# Design review: a helical minibinder against a Burkholderiales DUF7674 protein

The starting design was a 74-residue minibinder that laid two helices against a DUF7674 family protein from Burkholderiales.

Target sequence: MPKRDRSQLLRELKAAFPEITSQLNAEQGLLHFEVDVFRRFAQRAIFDGERDTAVQCFSLAATYLTEGNSAVRDAIDVSFIEPMEFGSPPNERRWAWEALPEVLKNAYVAFHRKSAV

Starting binder sequence: DEEEEEEKEAEKKIIQMEELLKLMFRLYERNRKDKAIALLKEIIEKAKAVAEKYGIDFELLEIMEELLEYMESQ

Backbone model:
């Protein structure tokens, strides 16, 4: 199957999360910066307790980490999952860590050498 | 005022670039050289755009370009 590319990712992000469209457009052409916009949106959902939104973000990120082309996979790995924060004791967002698809958990652990919780 | 708003926007872009630069260094420390290089290239491109748009002289831009050359030679 053909790998998913940057254009497909941006179209899906704008369709799923129209509220970040202007921020994505402001970074157009720089994939890591575009993915950082997505990451910051997901980060806010985690800390605000917006569970449905966070799970939706995680599902989309996992799809692109699995099915993206090399550039897209690198951007999700580097700019989405590696900088993600799940909180520190006593305010850990354990529900968000537990909701992460396995491919994203594995990428996080591969970089950080431990789970977030 | 318009000048103050522009300075705040430029500062936000600089902070974002600094955060991604820290991530780039962590990638390099973890022996993820190819990913670090790809990220650094985007940071350099962003820095050039920010410098041009806001009229800022980024001394770090030349340093980042030298770092990229060093990293690519390794």
């Amino acid at each position: 199957m053909p790998k998913r590319d940057r254009s497909q990712l941006l179209r899906e992000l704008k369709a799923a999360f129209p509220e970040i469209t202007s921020q994505l457009n402001a970074e157009q052409g720089l994939l890591h910066f575009e993915v950082d916009v997505f990451r910051r949106f997901a980060q806010r959902a985690i800390f605000d307790g917006e569970r449905d939104t966070a799970v939706q973000c995680f599902s989309l990120a996992a799809t692109y980490l699995t099915e993206g082309n090399s550039a897209v996979r690198d951007a999700i790995d580097v700019s989405f999952i590696e900088p993600m924060e799940f909180g520190s004791p006593p305010n850990e967002r354990r529900w968000a860590w537990e909701a992460l698809p396995e491919v994203l958990k594995n990428a996080y652990v591969a970089f950080h050498r431990k789970s977030a919780v | 005022d318009e000048e103050e708003e522009e300075e705040k926007e430029a500062e936000k872009k600089i902070i974002q670039m600094e955060e991604l630069l820290k991530l780039m260094f962590r990638l390099y420390e973890r022996n993820r050289k190819d990913k670090a290089i790809a990220l650094l290239k985007e940071i350099i491109e962003k820095a050039k755009a920010v410098a041009e748009k806001y009229g800022i002289d980024f001394e770090l831009l030349e340093i980042m370009e030298e770092l990229l050359e060093y990293m690519e030679s390794q």

Every structure and outcome here was computed, with binding judged from predicted complexes rather than from experiment.

At one end of the interface, the binder's Gln16, Met17, Leu20, Ile43 and Lys46 gathered around target Phe33. Binder Glu42 lay along target residues 30 to 33, and binder Lys13 and Lys46 paired with target Glu27. At the other end, the binder's Leu23, Leu27 and Lys35 covered target Val78, and its Arg26 and Arg30 rested on target Phe111. Binder Arg32 and Lys35 reached an acidic patch formed by the target's Asp74, Asp77 and Glu82.

Swaps always refer to the binder. Each design was built on the best one so far, called the baseline, and compared with it.

## 1. Arg32Gly/Glu42Leu

The predicted interface for Arg32Gly/Glu42Leu was far worse than the baseline's, and the binder could not be placed reliably. In the baseline, binder loop residue Arg32 formed salt bridges with target Asp77 and Glu82, while Glu42, on helix 2, hydrogen-bonded to the backbone of target Leu31 and His32. Neither glycine nor leucine has a side chain capable of those bonds.

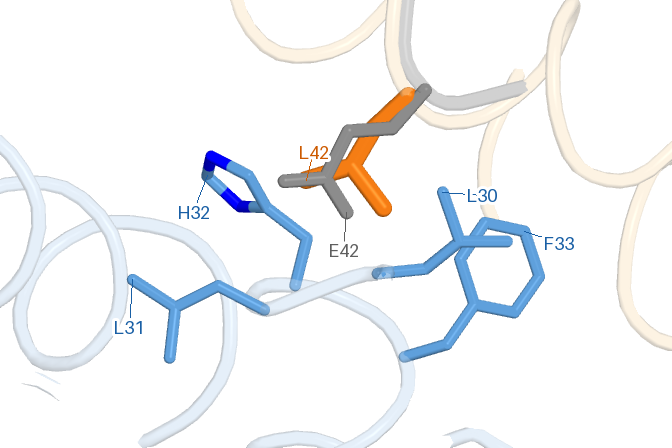
Glu42Leu laid onto the earlier pose beside target Leu30, Leu31, His32 and Phe33, with the old side chain gray, the new one orange and the target's residues blue. Dashes in these pictures mark polar contacts in a single prediction; only those that persist from model to model count as bonds in the text.

## 2. Arg32His/Glu42Leu

Carrying Arg32His/Glu42Leu, the binder was severely impaired in predicted binding, again with no dependable pose. Histidine is shorter than arginine and mostly neutral, so it was probably a poor partner for the target's acids. The repeated Glu42Leu drew suspicion, although both designs had also given up binder Arg32.

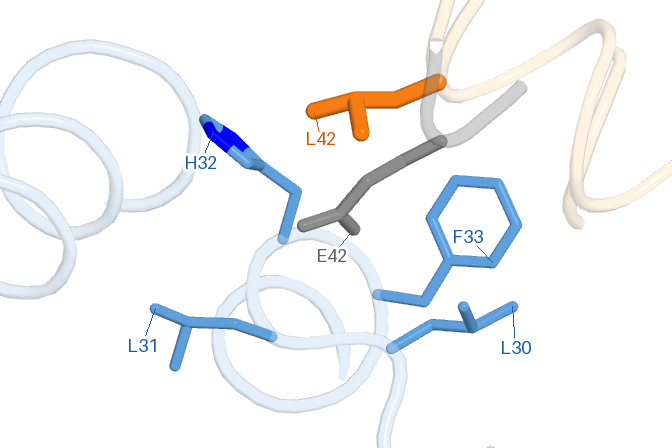
Glu42Leu beside target Leu30, Leu31, His32 and Phe33.

## 3. Lys35Gln/Lys46Arg

The Lys35Gln/Lys46Arg variant was predicted to be a much weaker binder than the baseline, and its placement was uncertain. Both binder lysines sat on helix 2: Lys35 paired with target Asp77, and Lys46 paired with target Glu27 while lying across target Leu30 and Phe33. Glutamine removed one charge. Arginine kept the other, but its broad tip may have fitted poorly.

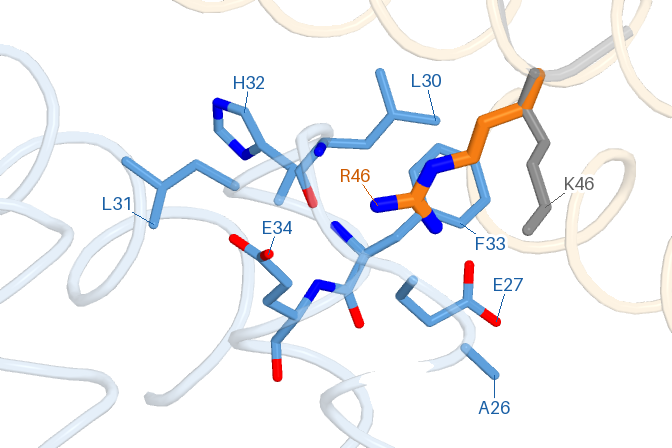
Lys46Arg laid onto the earlier pose, near target Glu27, Leu30 and Phe33.

## 4. Leu23Ile/Glu42Thr

Leu23Ile/Glu42Thr was expected to underperform the baseline by a wide margin, and no convincing complex emerged. Binder Leu23, on helix 1, had rested against target Val78. Both replacements branch close to the backbone, which helices tend to disfavor, and threonine was probably too short to make the hydrogen bonds of binder Glu42.

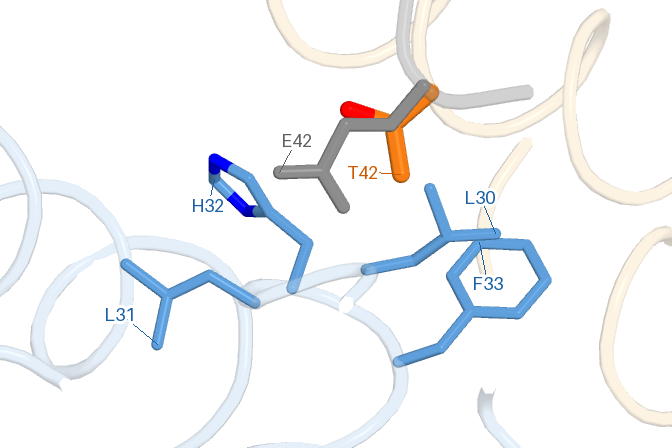
Glu42Thr beside target Leu30, Leu31, His32 and Phe33.

## 5. Lys35His/Ile43Phe

Computationally, Lys35His/Ile43Phe bound very unfavorably compared with the baseline, leaving the pose unresolved. Histidine lacked the reach and steady charge that binder Lys35 offered target Asp77. Binder Ile43, on helix 2, already touched target Phe33, so a bulkier ring there may have crowded it.

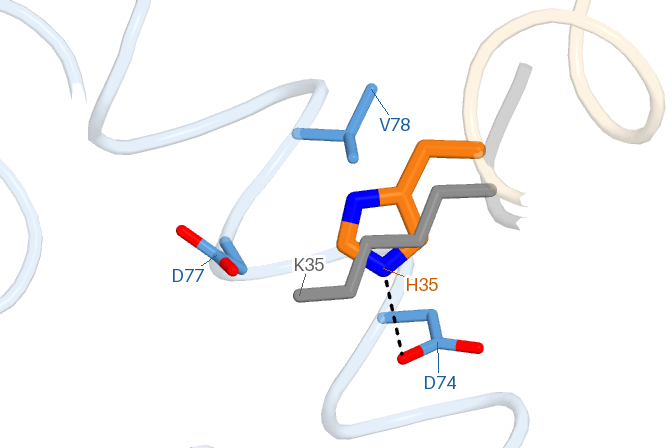
Lys35His near target Asp74, Asp77 and Val78.

## 6. Glu42Trp/Lys46Asn

For Glu42Trp/Lys46Asn, the modelled interface was far poorer than the baseline's, with no trustworthy pose. The swaps hit neighboring turns of binder helix 2, both facing target Leu30 and Phe33. Tryptophan put a large ring where a slender polar group had met the target backbone, and asparagine could not form a salt bridge with target Glu27.

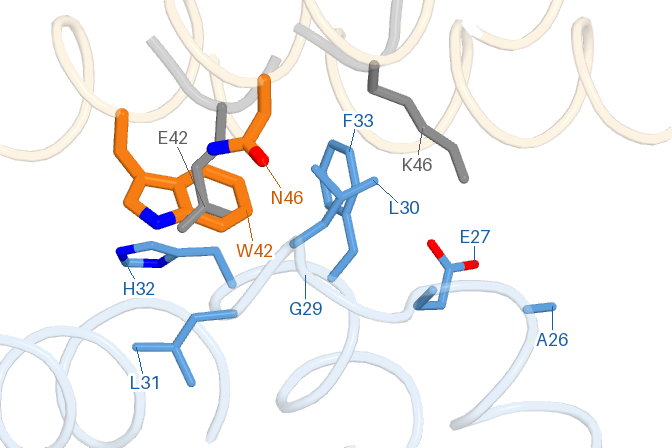
Glu42Trp/Lys46Asn near target Glu27 and the stretch from Leu30 to Phe33.

## 7. Leu27His/Arg30Tyr

With Leu27His/Arg30Tyr, predicted binding was impaired relative to the baseline. Binder His27, on helix 1, kept leucine's contact with target Val78, added target Phe111 and hydrogen-bonded to target Glu82. Binder Tyr30 stayed against target Phe111 and removed a like-charge approach to target Arg113, but lost arginine's hydrogen bond to the Phe111 backbone. Binder Arg32 also let go of target Asp77. These losses apparently outweighed the gains.

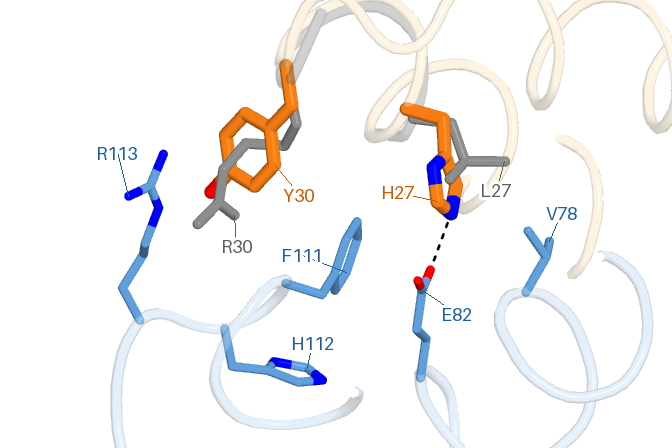
Leu27His/Arg30Tyr near target Val78, Glu82, Phe111 and Arg113.

## 8. Leu39Lys/Glu45Asp

The Leu39Lys/Glu45Asp variant was computed to bind far more weakly than the baseline and found no clear seat on the target. On binder helix 2, Leu39 had lain against target His32, whereas Glu45 only grazed target Leu30. Putting a charge into a nonpolar contact seemed the likelier problem, though aspartate is also a poorer helix former than glutamate.

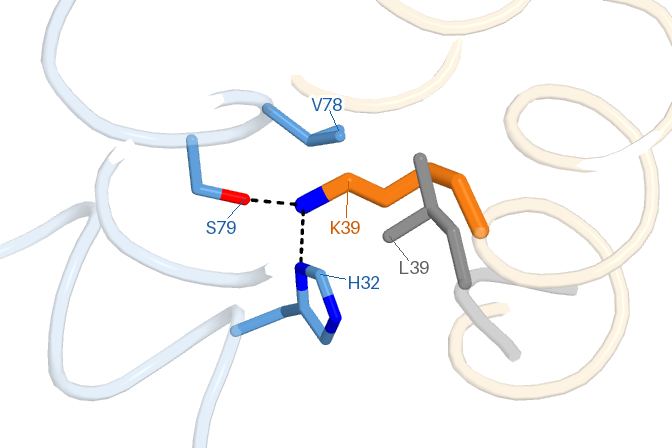
Leu39Lys near target His32, Val78 and Ser79.

## 9. Gln16Arg/Glu42Gln

Gln16Arg/Glu42Gln outperformed the baseline in predicted binding, and both swaps were carried forward. On binder helix 1, Gln16 had touched target Phe33 and hydrogen-bonded to target Asp36. Arg16 instead paired with target Glu27, which binder Lys13 released, and lay against target Arg40 despite their like charges.

Binder Gln42 touched fewer residues than glutamate but preserved both hydrogen bonds to the backbone of target Leu31 and His32. A neutral amide of the same length may have been easier to bury, although the swaps could not be credited separately.

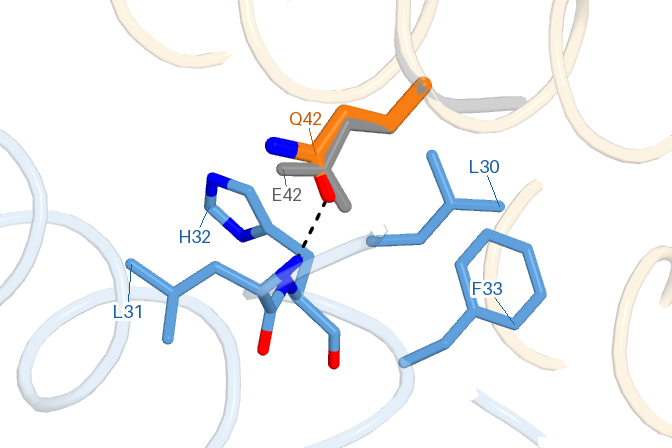
Glu42Gln beside target Leu30, Leu31, His32 and Phe33.

## 10. Ile43Ser/Ala49Asn

In the prediction, Ile43Ser/Ala49Asn compared very unfavorably with the new baseline. Binder Ser43 only brushed target Phe33, where isoleucine had made a firm contact, and binder Leu20 lost target Asp36. Binder position 49 had no steady target contact before or after. Lost nonpolar cover for Phe33 was the simplest explanation, though asparagine may also have weakened helix 2.

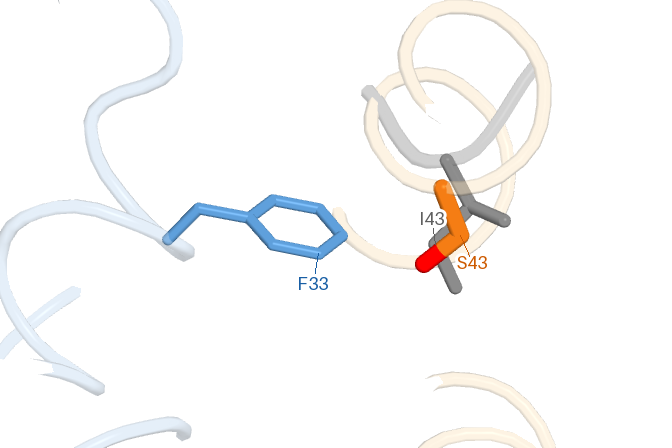
Ile43Ser next to target Phe33.

## 11. Arg32Leu/Gln42Arg

The interface predicted for Arg32Leu/Gln42Arg was much worse than the baseline's, and the pose was unreliable. Leucine could not keep binder Arg32's salt bridge to target Asp77. At binder position 42, arginine was longer than glutamine and could only donate hydrogen bonds, probably a poor match for the backbone of target Leu31 and His32.

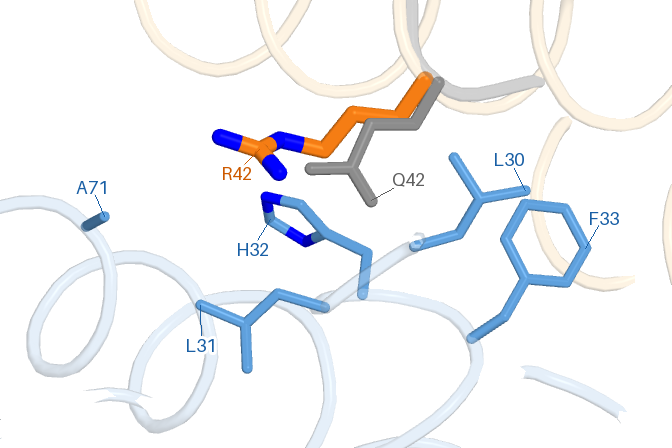
Gln42Arg laid onto the earlier pose, beside target Leu30, Leu31, His32 and Phe33.

## 12. Lys12Phe/Leu23Gln

Carrying Lys12Phe/Leu23Gln, the binder was greatly improved in predicted binding and became the baseline. Binder Leu23 had leaned on target Val78, Glu82 and Pro83. Gln23 replaced that packing with hydrogen bonds to the Val78 backbone and to Glu82, suggesting that an amide satisfied polar groups leucine could only cover.

Binder Phe12, on helix 1, just skimmed target Arg40, where lysine had made no steady contact. Binder Leu20 gained target His32, while binder Arg32 lost target Asp77. The contacts pointed toward Gln23, but it was not tested alone.

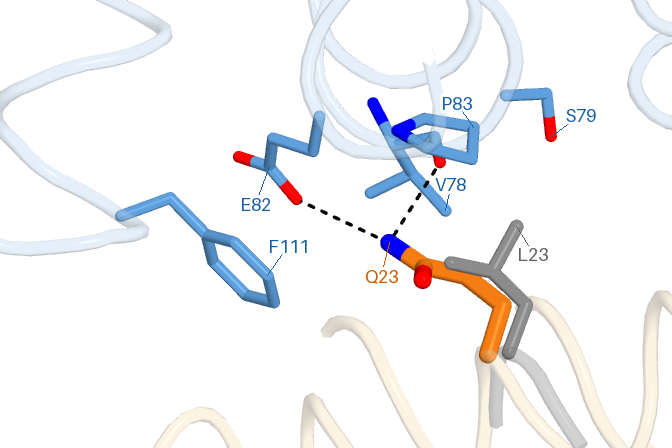
Leu23Gln near target Val78, Glu82, Pro83 and Phe111.

## 13. Arg16Gln/Ile43Lys

The Arg16Gln/Ile43Lys variant was a far weaker predicted binder than the baseline, and its pose shifted. Binder Arg16, by now paired with target Asp36, gave way to a glutamine that scarcely reached target Ala26 and Glu27. Binder Lys43 still touched target Phe33 and gained a salt bridge with Glu27. However, binder Met17 left target Phe33, and binder Leu20 left target His32 and Asp36. The new charge pair apparently could not repay that lost packing.

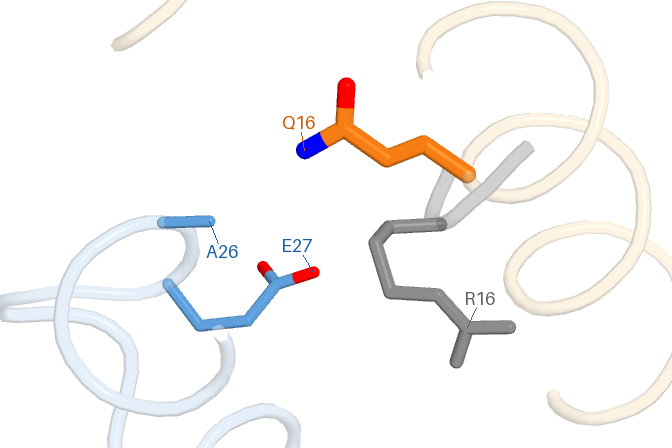
Arg16Gln near target Ala26 and Glu27, with the old binder laid onto the new pose.

## 14. Gln23Ser/Lys35Arg

Gln23Ser/Lys35Arg fell well short of the baseline in modelled binding. Binder Ser23, probably too short, lost both hydrogen bonds to target Val78 and Glu82. Binder Arg35 moved the salt bridge from target Asp77 to Asp74 and no longer covered Val78. Binder Arg26 and Arg32 picked up salt bridges to the acidic patch, but these did not compensate.

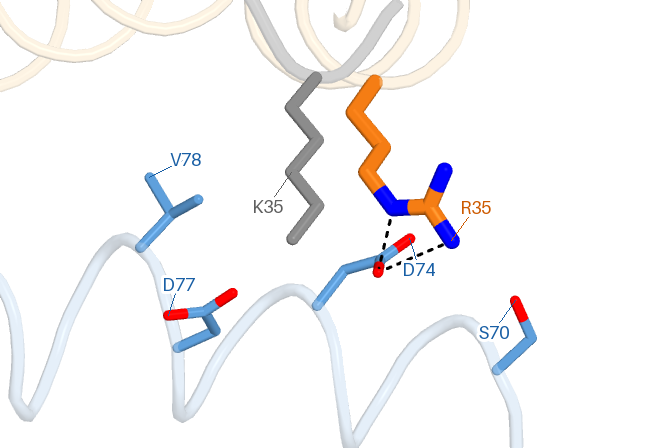
Lys35Arg near target Asp74, Asp77 and Val78.

## 15. Gln23Pro/Leu27Ile

Computationally, Gln23Pro/Leu27Ile bound far less favorably than the baseline. Binder Pro23 made only glancing contacts, lost glutamine's bonds to target Val78 and Glu82, and may have distorted helix 1. Binder Ile27 kept target Val78 and added Phe111, though binder Lys35 came off Val78. Proline was the more plausible culprit.

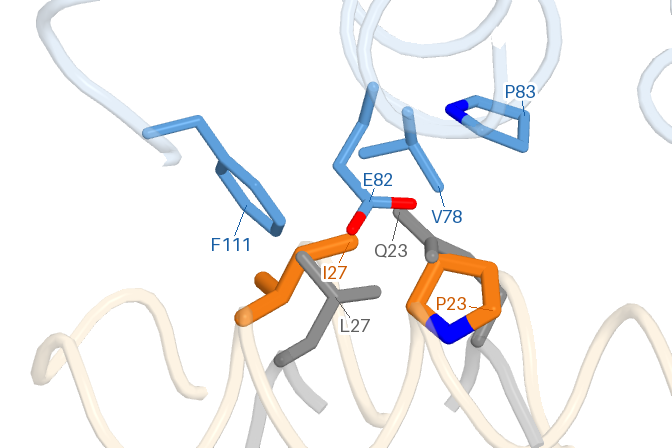
Gln23Pro/Leu27Ile near target Val78, Glu82, Pro83 and Phe111.

## 16. Met17Tyr/Ile43Val

The computed interface for Met17Tyr/Ile43Val was far worse than the baseline's. Both binder positions, one on each helix, still touched target Phe33, so their own contacts did not explain the drop. A larger ring on one side and a shorter chain on the other may have altered the fit, since binder Leu20 lost target His32 and binder Lys35 lost target Asp77.

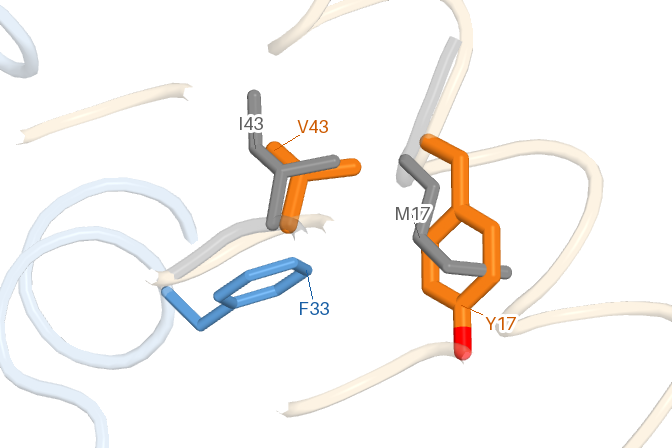
Met17Tyr/Ile43Val around target Phe33.

## 17. Met17Ile/Lys35Gln

With Met17Ile/Lys35Gln, predicted binding improved on the baseline, and both swaps were kept. Binder Ile17 held methionine's contact with target Phe33. Binder Gln35 still lay against target Asp74 and Val78, trading the Asp77 salt bridge for a hydrogen bond to Asp74. Binder Arg26 also settled against target Phe111.

A charge at binder position 35 was therefore dispensable here. The poor prediction for Lys35Gln in design 3 may have reflected its partner, Lys46Arg, or the earlier background.

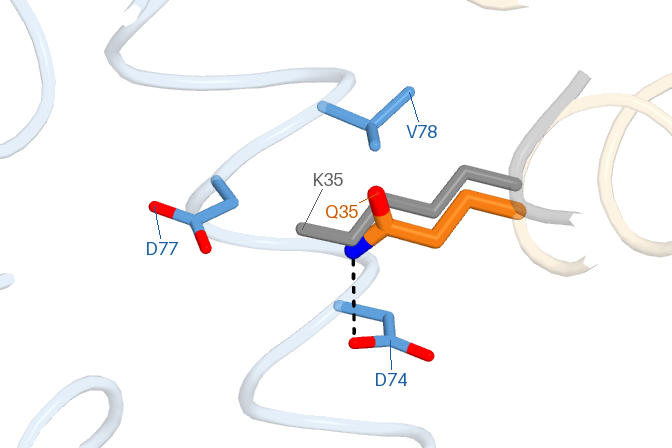
Lys35Gln near target Asp74, Asp77 and Val78.

## 18. Gln23His/Ile43Gln

The Gln23His/Ile43Gln variant was expected to bind much more weakly than the baseline, and no credible pose was found. A rigid histidine ring may have been unable to bridge the target's Val78 backbone and Glu82 as binder Gln23 had. Meanwhile, binder Gln43 offered a polar group where isoleucine had met target Phe33.

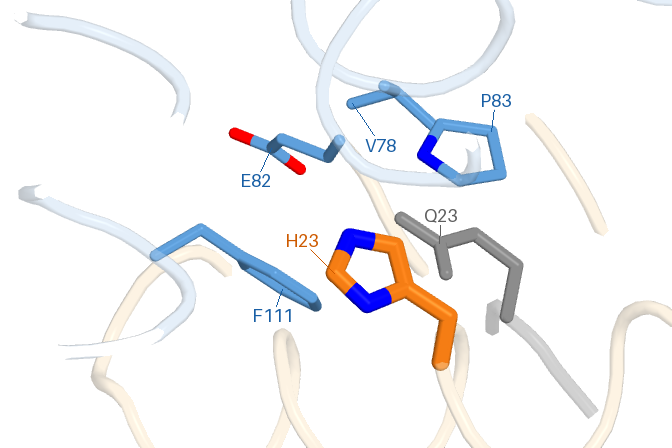
Gln23His laid onto the earlier pose, near target Val78, Glu82, Pro83 and Phe111.

## 19. Leu27Arg/Arg30Gln

Leu27Arg/Arg30Gln trailed the baseline badly in predicted binding. Binder Arg27 retained target Val78 and formed salt bridges with target Asp74, Asp77 and Glu82. Binder Gln30, however, lost arginine's packing and backbone hydrogen bond at target Phe111, and binder Leu20 lost target His32. As in design 7, new polar contacts from binder position 27 seemingly could not replace what Arg30 had supplied.

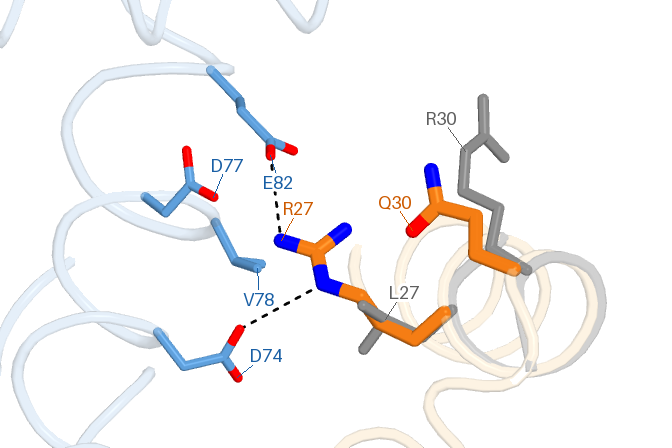
Leu27Arg/Arg30Gln near target Asp74, Asp77, Val78 and Glu82, with the old binder laid onto the new pose.

## The best design and what the target wants

Design 17 was the best overall, carrying Lys12Phe/Gln16Arg/Met17Ile/Leu23Gln/Lys35Gln/Glu42Gln. It was predicted to bind far better than the starting design, with a confidently modelled interface.

Final binder sequence: DEEEEEEKEAEFKIIRIEELLKQMFRLYERNRKDQAIALLKQIIEKAKAVAEKYGIDFELLEIMEELLEYMESQ

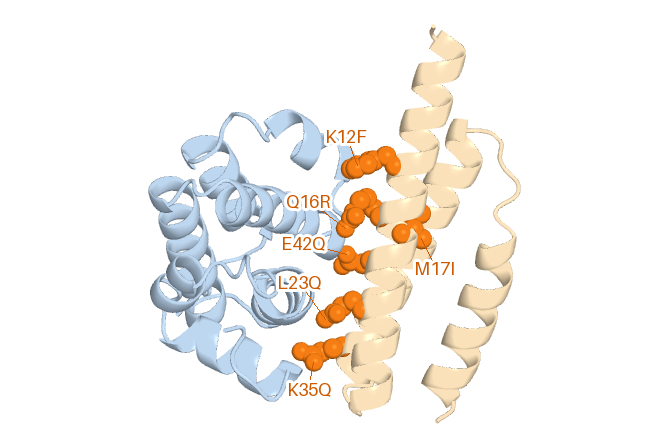
The whole final complex, with the target pale blue, the binder pale orange and the side chains that differ from the start as orange spheres.

Because swaps came in pairs, preferences at single positions remained inferences. The predictions favored aliphatic cover for target Phe33 and His32, supplied by the binder's Ile17, Leu20, Leu39 and Ile43. Binder Leu27 did the same for target Val78, and Arg26 rested on target Phe111.

They also favored polar side chains long enough to reach the target's backbone: binder Gln42 to Leu31 and His32, Gln23 to Val78, and Arg30 to Phe111. Among the target's acids, Asp74 took a hydrogen bond from binder Gln35, and Glu82 one from Gln23. Salt bridges joined binder Arg16 to target Asp36, binder Lys46 to target Glu27 and binder Arg32 to target Glu82.

The predictions argued against replacing binder Ile43, whether with smaller, larger or polar residues, and against anything tried at position 42 except glutamate or glutamine. Designs that gave up binder Gln23, Arg30, Arg32, Leu39 or Lys46 also fared worse. Above all, they disfavored gaining salt bridges at the expense of nonpolar packing or hydrogen bonds to the target's backbone.